Mutating a minibinder against a REPA_OB_2 domain-containing protein

The target was a REPA_OB_2 domain-containing protein from Spiruromorpha, possibly just one domain of it: MSGEVVRPTSISQLLPNMKSVNLTFIVLDVGQSRRTPQGHDVRTIRVADPTGSVLMGVWNDVGDKICSGDIWRLRHHGHQLIKL

The starting binder, and first working design, had 94 residues: NELKDMYKFLRKLFKAVKNGASEDEIRKLRKEFFSRFPDVIKRLRASDEEEVEKLAEELEPEEEEEGEDLEIVMKPNLDGGGKTVVIFVNANSQ

Backbone model:
Amino acid sequence: MSGEVVRPTSISQLLPNMKSVNLTFIVLDVGQSRRTPQGHDVRTIRVADPTGSVLMGVWNDVGDKICSGDIWRLRHHGHQLIKL
Amino acid sequence: NELKDMYKFLRKLFKAVKNGASEDEIRKLRKEFFSRFPDVIKRLRASDEEEVEKLAEELEPEEEEEGEDLEIVMKPNLDGGGKTVVIFVNANSQ
Repeated sequence: MSGEVVRPTSISQLLPNMKSVNLTFIVLDVGQSRRTPQGHDVRTIRVADPTGSVLMGVWNDVGDKICSGDIWRLRHHGHQLIKL
Repeated sequence: NELKDMYKFLRKLFKAVKNGASEDEIRKLRKEFFSRFPDVIKRLRASDEEEVEKLAEELEPEEEEEGEDLEIVMKPNLDGGGKTVVIFVNANSQ
């Protein structure tokens, strides 16, 4: 059994408390950035893959790069967003 | 229904991405997707954003502490009795 390879994750497979994903998604919509009381920026994007759609809250300035129609991959325990 | 058709088109698009289709082919497919499904996409924008904002305030790390890079939260659907997964990401873009 392979224990080191991160397998592709679909939206339908997401569960609470997962710490590692390999999620590829298309961005359907990008909300406005908002400043929280603690001084961080957050924005809500809606994303989809062939299995479903979810809301994604993106912290801080990485969200400035995300546009509707983009295809991105989220991997490495959430550390890495890669535009495809 | 249109929602099922949207996901069927997404299967085509994501297959093309997986198979290494050209940038032009992918761009064409993305453009076609948004031209065909604007009403479905608009409905998916529902007012759930307020709930995500509330969750963001609850999940935001305190100042000097390490934030979660990935948080996956379950919330009730506004339209029905099911549940929806919400993802929070704090990724480095550099």

Every structure here was computed, and every statement about binding rests on assessing those predicted interfaces, with nothing measured.

1. In this binder, mutating arginine 45 to glutamine, glutamate 60 to asparagine and valine 89 to leucine did not appreciably alter predicted binding. Gln45 traded a salt bridge with target Asp29 for a hydrogen bond, while Asn60 lost the hydrogen bonds to target Thr36 and His40. Leu89 kept the backbone pairing with target Gly57 and Trp59, its longer side chain leaving the target's Met56 for Val62 and Leu81. The working design stayed as it was.

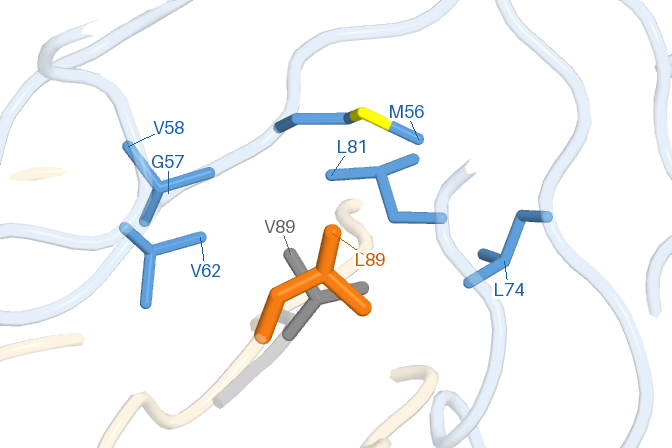
Valine 89 to leucine, with the old side chain in gray, the new one in orange and target residues, including Met56, Val62 and Leu81, in blue. Dashes in these pictures mark polar contacts in a single prediction; the discussion ignores those that don't recur across predictions.

2. With glutamate 49 changed to lysine, glutamate 53 to aspartate and phenylalanine 88 to tyrosine, the complex was predicted to form about as readily. Lys49 removed a negative charge near target Asp29 but found no lasting partner, and Asp53 exchanged a salt bridge with target Arg34 for a hydrogen bond to target Thr44. Tyr88 lay against target Gly57 and Trp59 just as phenylalanine had. The variant was not kept.

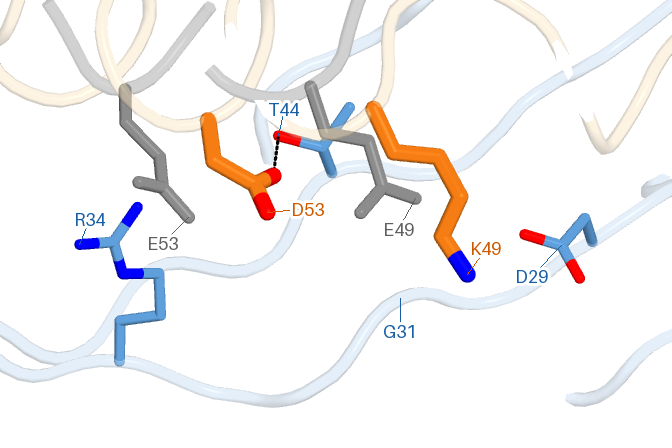
Glutamate 53 to aspartate and glutamate 49 to lysine, beside target Asp29, Arg34 and Thr44.

3. Glutamate 53 to aspartate, glutamate 60 to isoleucine and glutamate 62 to leucine, placed in the working design, seemed inconsequential for modelled binding. This time Asp53 held the salt bridge to target Arg34. Ile60 still rested on target Thr36 and Trp59, without glutamate's hydrogen bonds, and Leu62 made no stable contact. A greasier loop apparently offered no advantage, and nothing was carried forward.

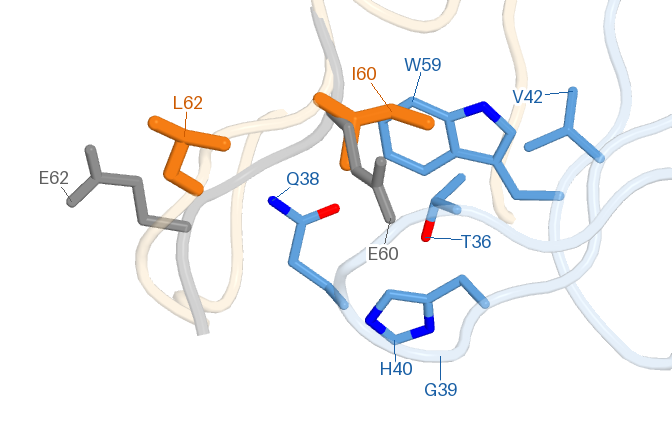
Glutamate 60 to isoleucine and glutamate 62 to leucine, near target Thr36, Gln38, His40 and Trp59.

4. Mutating glutamate 53 to aspartate, glutamate 62 to aspartate and valine 86 to serine left predicted binding essentially unchanged. Asp53 again paired with target Arg34, Asp62 had no regular partner, and the small, polar Ser86 only grazed target Leu55, where valine had packed. A new backbone pairing between binder Gln94 and target Leu81 may have offset that loss. The variant was set aside.

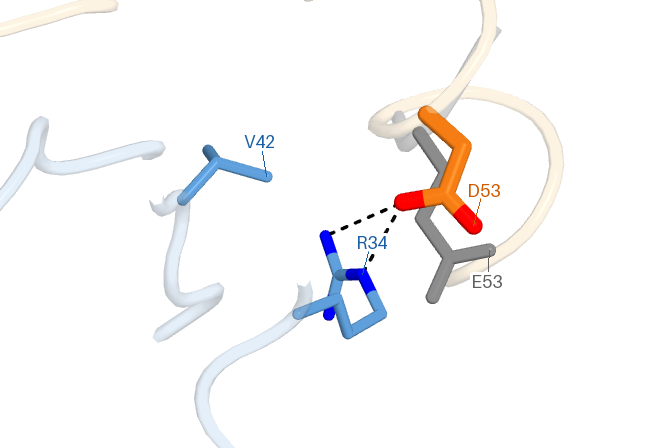
Glutamate 53 to aspartate, with target Arg34 and Val42.

5. When the binder took aspartate 48 to methionine, valine 52 to tryptophan and glutamate 60 to serine, its complex was expected to form about as readily. Met48 settled against target Leu55, and Trp52 kept valine's packing while adding a hydrogen bond to target Thr44. Against that, Ser60 lost the hydrogen bonds to target Thr36 and His40, and binder Ile41 came off target Leu28. Gains and losses may have cancelled, and the working design stood.

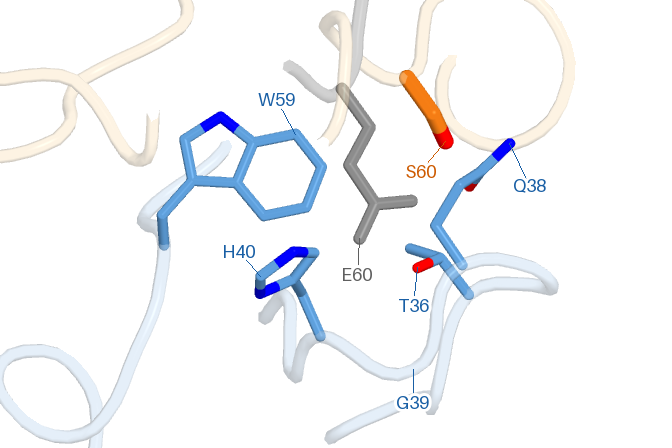
Glutamate 60 to serine, with target Thr36, Gln38, His40 and Trp59.

6. Glutamate 68 to tyrosine, isoleucine 87 to lysine and asparagine 92 to glutamate appeared to matter little for predicted binding, although the binder shifted on the target. Lys87 gave up isoleucine's packing on target Leu14, Val54 and Met56 along with its backbone pairing, plausibly because a charge suits that nonpolar patch poorly. Tyr68 moved from target Lys19 to Trp59, and Glu92 added backbone pairing with target Leu81. Binder Leu70 and Glu71 moved onto target Met56 and Gly57, respectively, perhaps compensating. These mutations were not adopted.

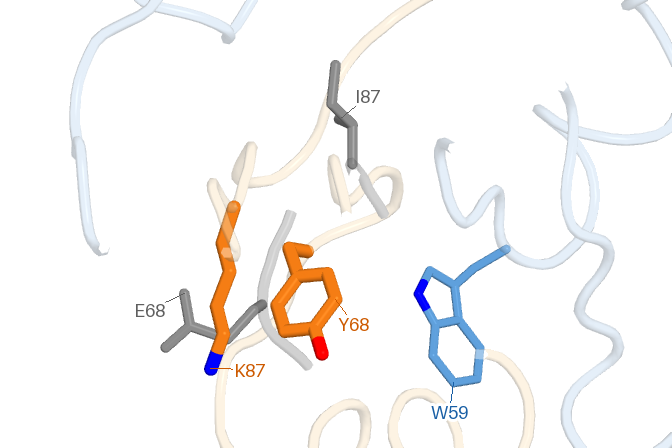
Isoleucine 87 to lysine and glutamate 68 to tyrosine, with target Trp59 and the old binder superimposed on the new pose.

7. In this binder, isoleucine 26 to methionine, arginine 45 to alanine and glutamate 57 to aspartate made no real difference to computed binding. Met26, like isoleucine, only brushed target Ile71. Ala45 lost the salt bridge to target Asp29, while Asp57 formed one with target Arg34. Together with the first variant, this suggested that the bridge to target Asp29 was dispensable. The working design was unchanged.

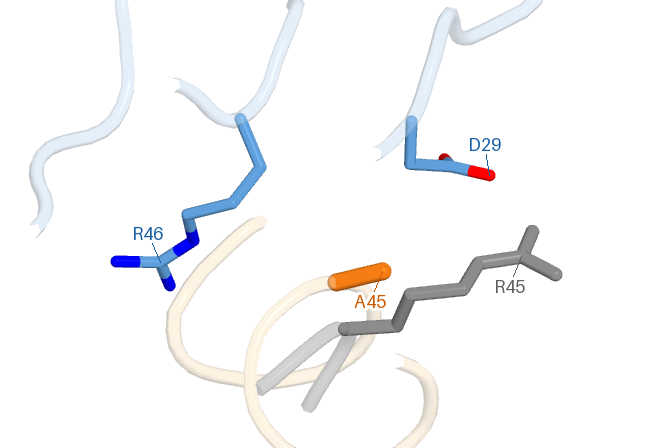
Arginine 45 to alanine, beside target Asp29 and Arg46.

8. With arginine 11 mutated to lysine, arginine 45 to lysine and glutamate 60 to proline, the complex was predicted to form about as readily as before. The lysines did what the arginines had done, Lys11 against target Pro50 and Lys45 paired with target Asp29. Pro60 let go of the target, so glutamate's hydrogen bonds at that position probably contributed less than their appearance suggested. This variant was also left behind.

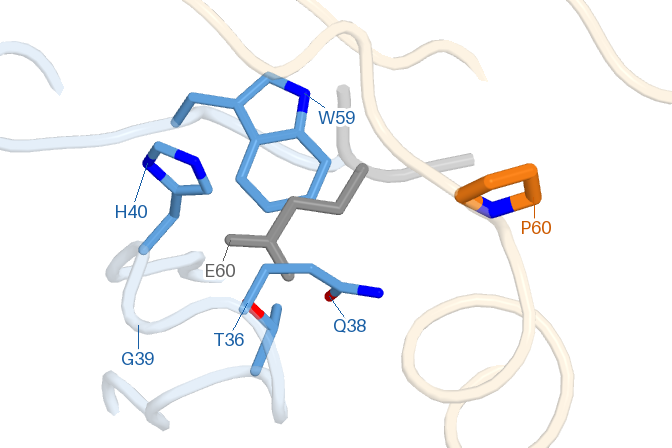
Glutamate 60 to proline, near target Thr36, Gln38, His40 and Trp59.

9. Isoleucine 41 to tyrosine, leucine 44 to tyrosine and phenylalanine 88 to threonine seemed unfavorable to predicted binding and were dropped. The pose shifted, with Tyr41 lying on target Asp29 instead of Leu28, and Tyr44 reaching target Leu55 but losing the backbone hydrogen bond to target Arg46. Thr88 no longer covered target Gly57 and Trp59 as both aromatic residues had. Extra bulk on the second helix or the missing ring could have been responsible, but neither was tested alone.

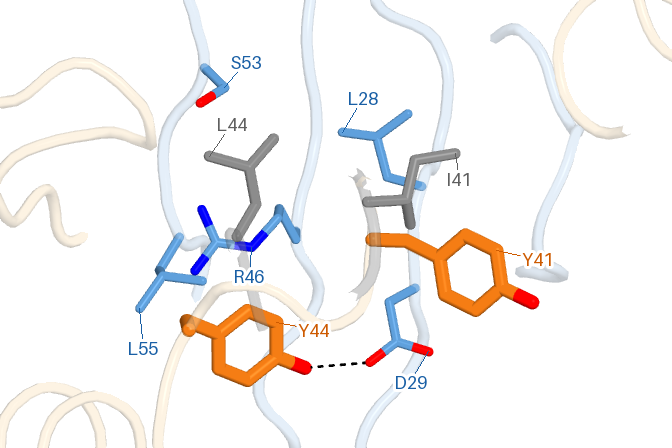
Leucine 44 to tyrosine and isoleucine 41 to tyrosine, with target Leu28, Asp29, Arg46 and Leu55.

10. Changing aspartate 48 to phenylalanine, glutamate 57 to aspartate and asparagine 92 to serine did not noticeably alter modelled binding. Despite its size, Phe48 only skimmed target Leu55, and Asp57 again formed a salt bridge with target Arg34. Ser92 kept the pairing with target His79 and extended it to Leu81, all through the backbone, which may explain why different side chains were tolerated there. Nothing was carried forward.

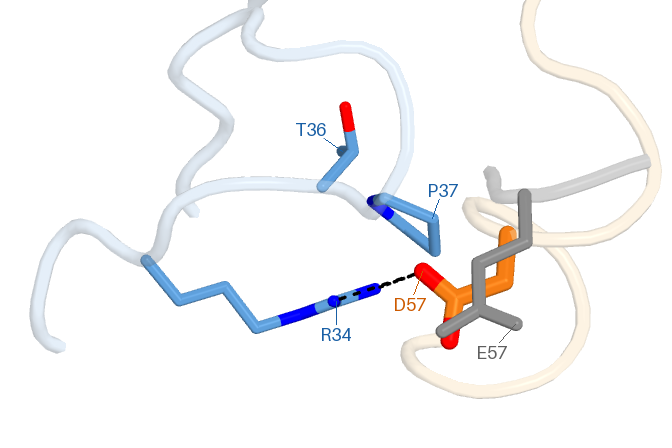
Glutamate 57 to aspartate, with target Arg34, Thr36 and Pro37.

11. After mutation of aspartate 48 to alanine, valine 85 to isoleucine and isoleucine 87 to tyrosine, the complex was expected to form about as readily. Ala48 stayed at the margin, while Ile85 remained on target Leu14 and Val54 and gained backbone pairing with target Leu55. Unlike lysine, Tyr87 preserved the strand pairing and the packing on target Leu14 and Met56, suggesting room for a large uncharged residue. The working design was retained.

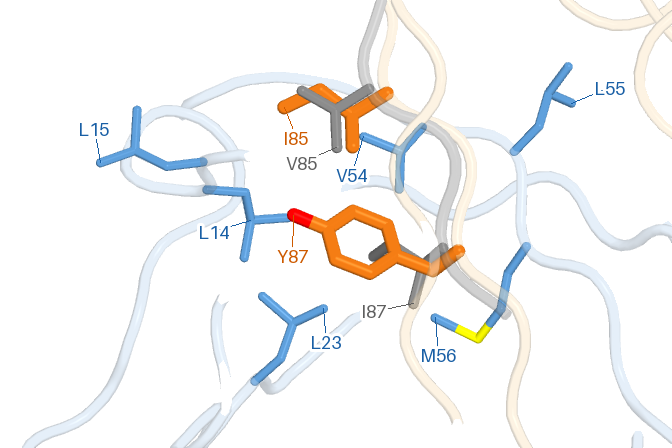
Isoleucine 87 to tyrosine and valine 85 to isoleucine, among target Leu14, Val54, Leu55 and Met56.

12. Leucine 10 to lysine, glutamate 53 to proline and leucine 70 to tyrosine, placed in the working design, appeared strongly unfavorable to predicted binding and were discarded. The binder could not be placed reliably, so there were no new contacts to interpret. Originally, Leu10 had sat against target Asp49 and Pro50, Glu53 against target Arg34, and Leu70 against target Val21 and His77. A charge in a packed position, a proline in the middle of the third helix or an oversized ring could each have done the damage.

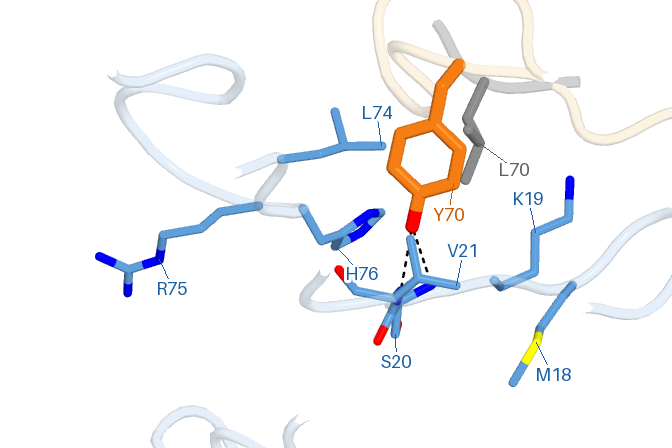
Leucine 70 to tyrosine, with target Met18, Lys19, Val21 and Leu74.

13. In this binder, phenylalanine 34 to asparagine, glutamate 53 to glutamine and isoleucine 72 to methionine reduced predicted binding. Asn34 lost the ring's packing on target Leu28, Gln53 touched target Arg34 without a salt bridge, and Met72 slid from target Leu15 and Pro16 toward Leu14. Similar losses at binder positions 53 and 72 had been tolerated in variants 2 and 4, making the removal of Phe34 the likeliest cause, though an unproven one. The variant was not kept.

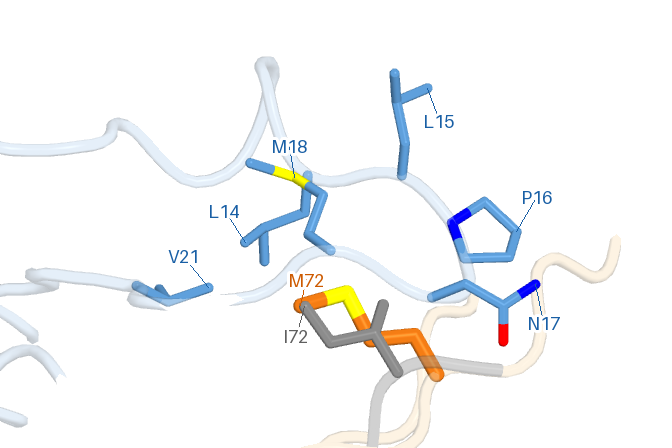
Isoleucine 72 to methionine, beside target Leu14, Leu15, Pro16 and Met18.

14. With phenylalanine 34 mutated to tyrosine, alanine 56 to methionine and valine 85 to alanine, the complex was predicted to form less readily. Tyr34 hydrogen-bonded to the backbone of target Leu28 instead of packing against that residue. Met56 added contact with target Gly57, while Ala85 no longer reached target Val54. Lost nonpolar contact at binder position 34, 85 or both was a reasonable explanation. The starting sequence remained the working design.

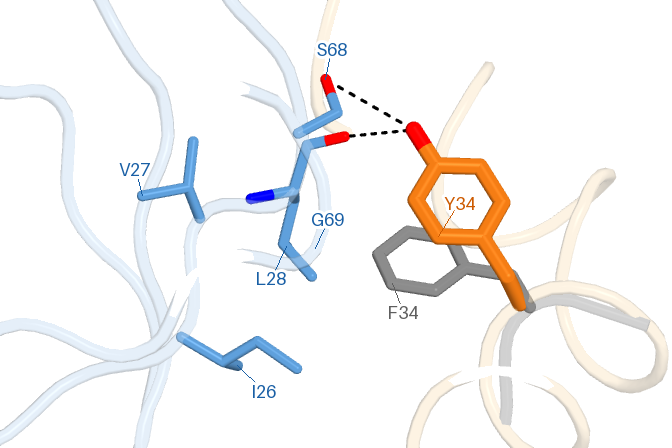
Phenylalanine 34 to tyrosine, with target Ile26, Leu28, Ser68 and Gly69.

15. Lysine 18 to phenylalanine, glutamate 53 to histidine and valine 85 to proline seemed favorable to predicted binding, and all three entered the working design. Lys18 had made no lasting contact, whereas Phe18 lay on target Thr24, extending the patch covered by binder Phe14. His53 rested against target Arg34 and Val42, with binder Glu50 taking over the salt bridge to that arginine. Pro85 left target Leu14 but, unlike alanine, held on to Val54. The added ring packing probably helped, though no mutation could be credited alone.

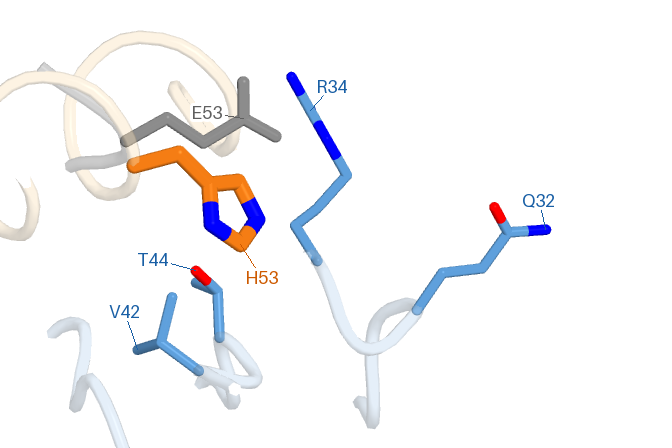
Glutamate 53 to histidine, with target Gln32, Arg34, Val42 and Thr44.

16. In the updated binder, glutamate 57 to proline, leucine 59 to tyrosine and aspartate 69 to serine boosted predicted binding, and this variant became the working design. Tyr59 made a backbone hydrogen bond to target Trp59 where leucine had no consistent contact, and binder Glu49 gained a salt bridge to target Arg34. However, Pro57 lost touch with target Pro37, and Ser69 gave up the hydrogen bond to target His79. These mixed contacts did not clearly explain the gain. Proline may have been tolerable because it sat near the end of its helix.

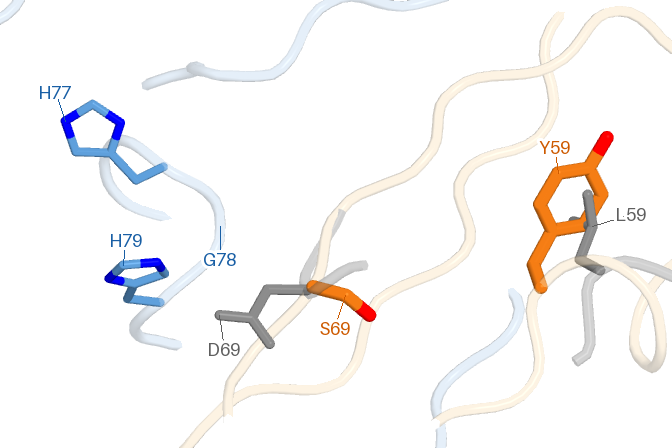
Aspartate 69 to serine and leucine 59 to tyrosine, with target His77, Gly78 and His79.

17. When that design took phenylalanine 14 to leucine, proline 61 to arginine and glutamate 63 to glutamine, the complex was expected to form less readily. Binder Leu14 stayed on target Asp49 and Pro50 and reached Ile71, but lost the ring's contact with target Thr24, Phe25 and Ile26. Arg61 came away from target Trp59 as Gln63 moved onto it. With the loop changes roughly trading places, the missing ring was the more plausible cause. The mutations were not kept.

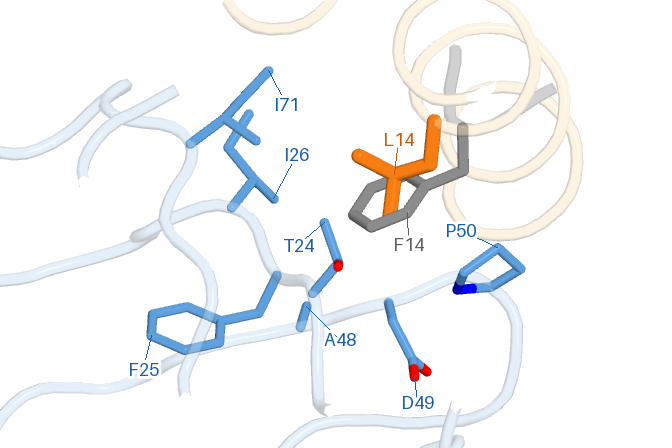
Phenylalanine 14 to leucine, with target Thr24, Phe25, Ile26, Pro50 and Ile71.

The best design by predicted binding was variant 16, which carried its own three mutations and the three from variant 15: NELKDMYKFLRKLFKAVFNGASEDEIRKLRKEFFSRFPDVIKRLRASDEEEVHKLAPEYEPEEEEEGESLEIVMKPNLDGGGKTPVIFVNANSQ

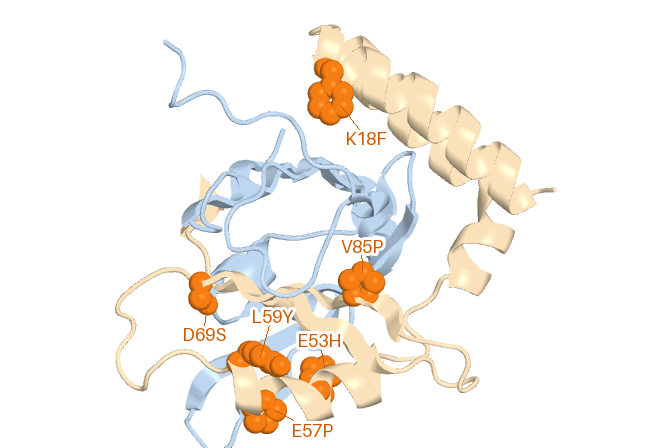
The whole final complex, with the target in pale blue, the binder in pale orange and side chains that differ from the start as orange spheres.

Because mutations always came in threes, what this target wants at any single position remains an inference. The predictions favored broad nonpolar coverage of target Thr24, Ile26, Leu28 and Pro50 by the binder's first two helices, with leucine at 10 and phenylalanines at 14, 18 and 34, alongside the untested Tyr7 and Phe33. They also favored a binder strand paired with the target backbone from Leu55 to Trp59, carrying nonpolar side chains at 87 and 89, an aromatic ring at 88 and a residue at 85 able to reach target Val54. On the third helix, the preferred design placed His53, Glu49 and Glu50 around target Arg34, and combined Pro57 and Tyr59 with Ser69 in the following strand.

The predictions gave little reason to keep adjusting binder positions 45, 48, 60, 62 or 92, where quite different side chains came out alike. They argued against combinations that replaced Phe14 with something smaller or Phe34 with something more polar, or that enlarged positions 41 and 44 while removing the ring at 88. Least favored of all was lysine at 10 together with a mid-helix proline at 53 and tyrosine at 70.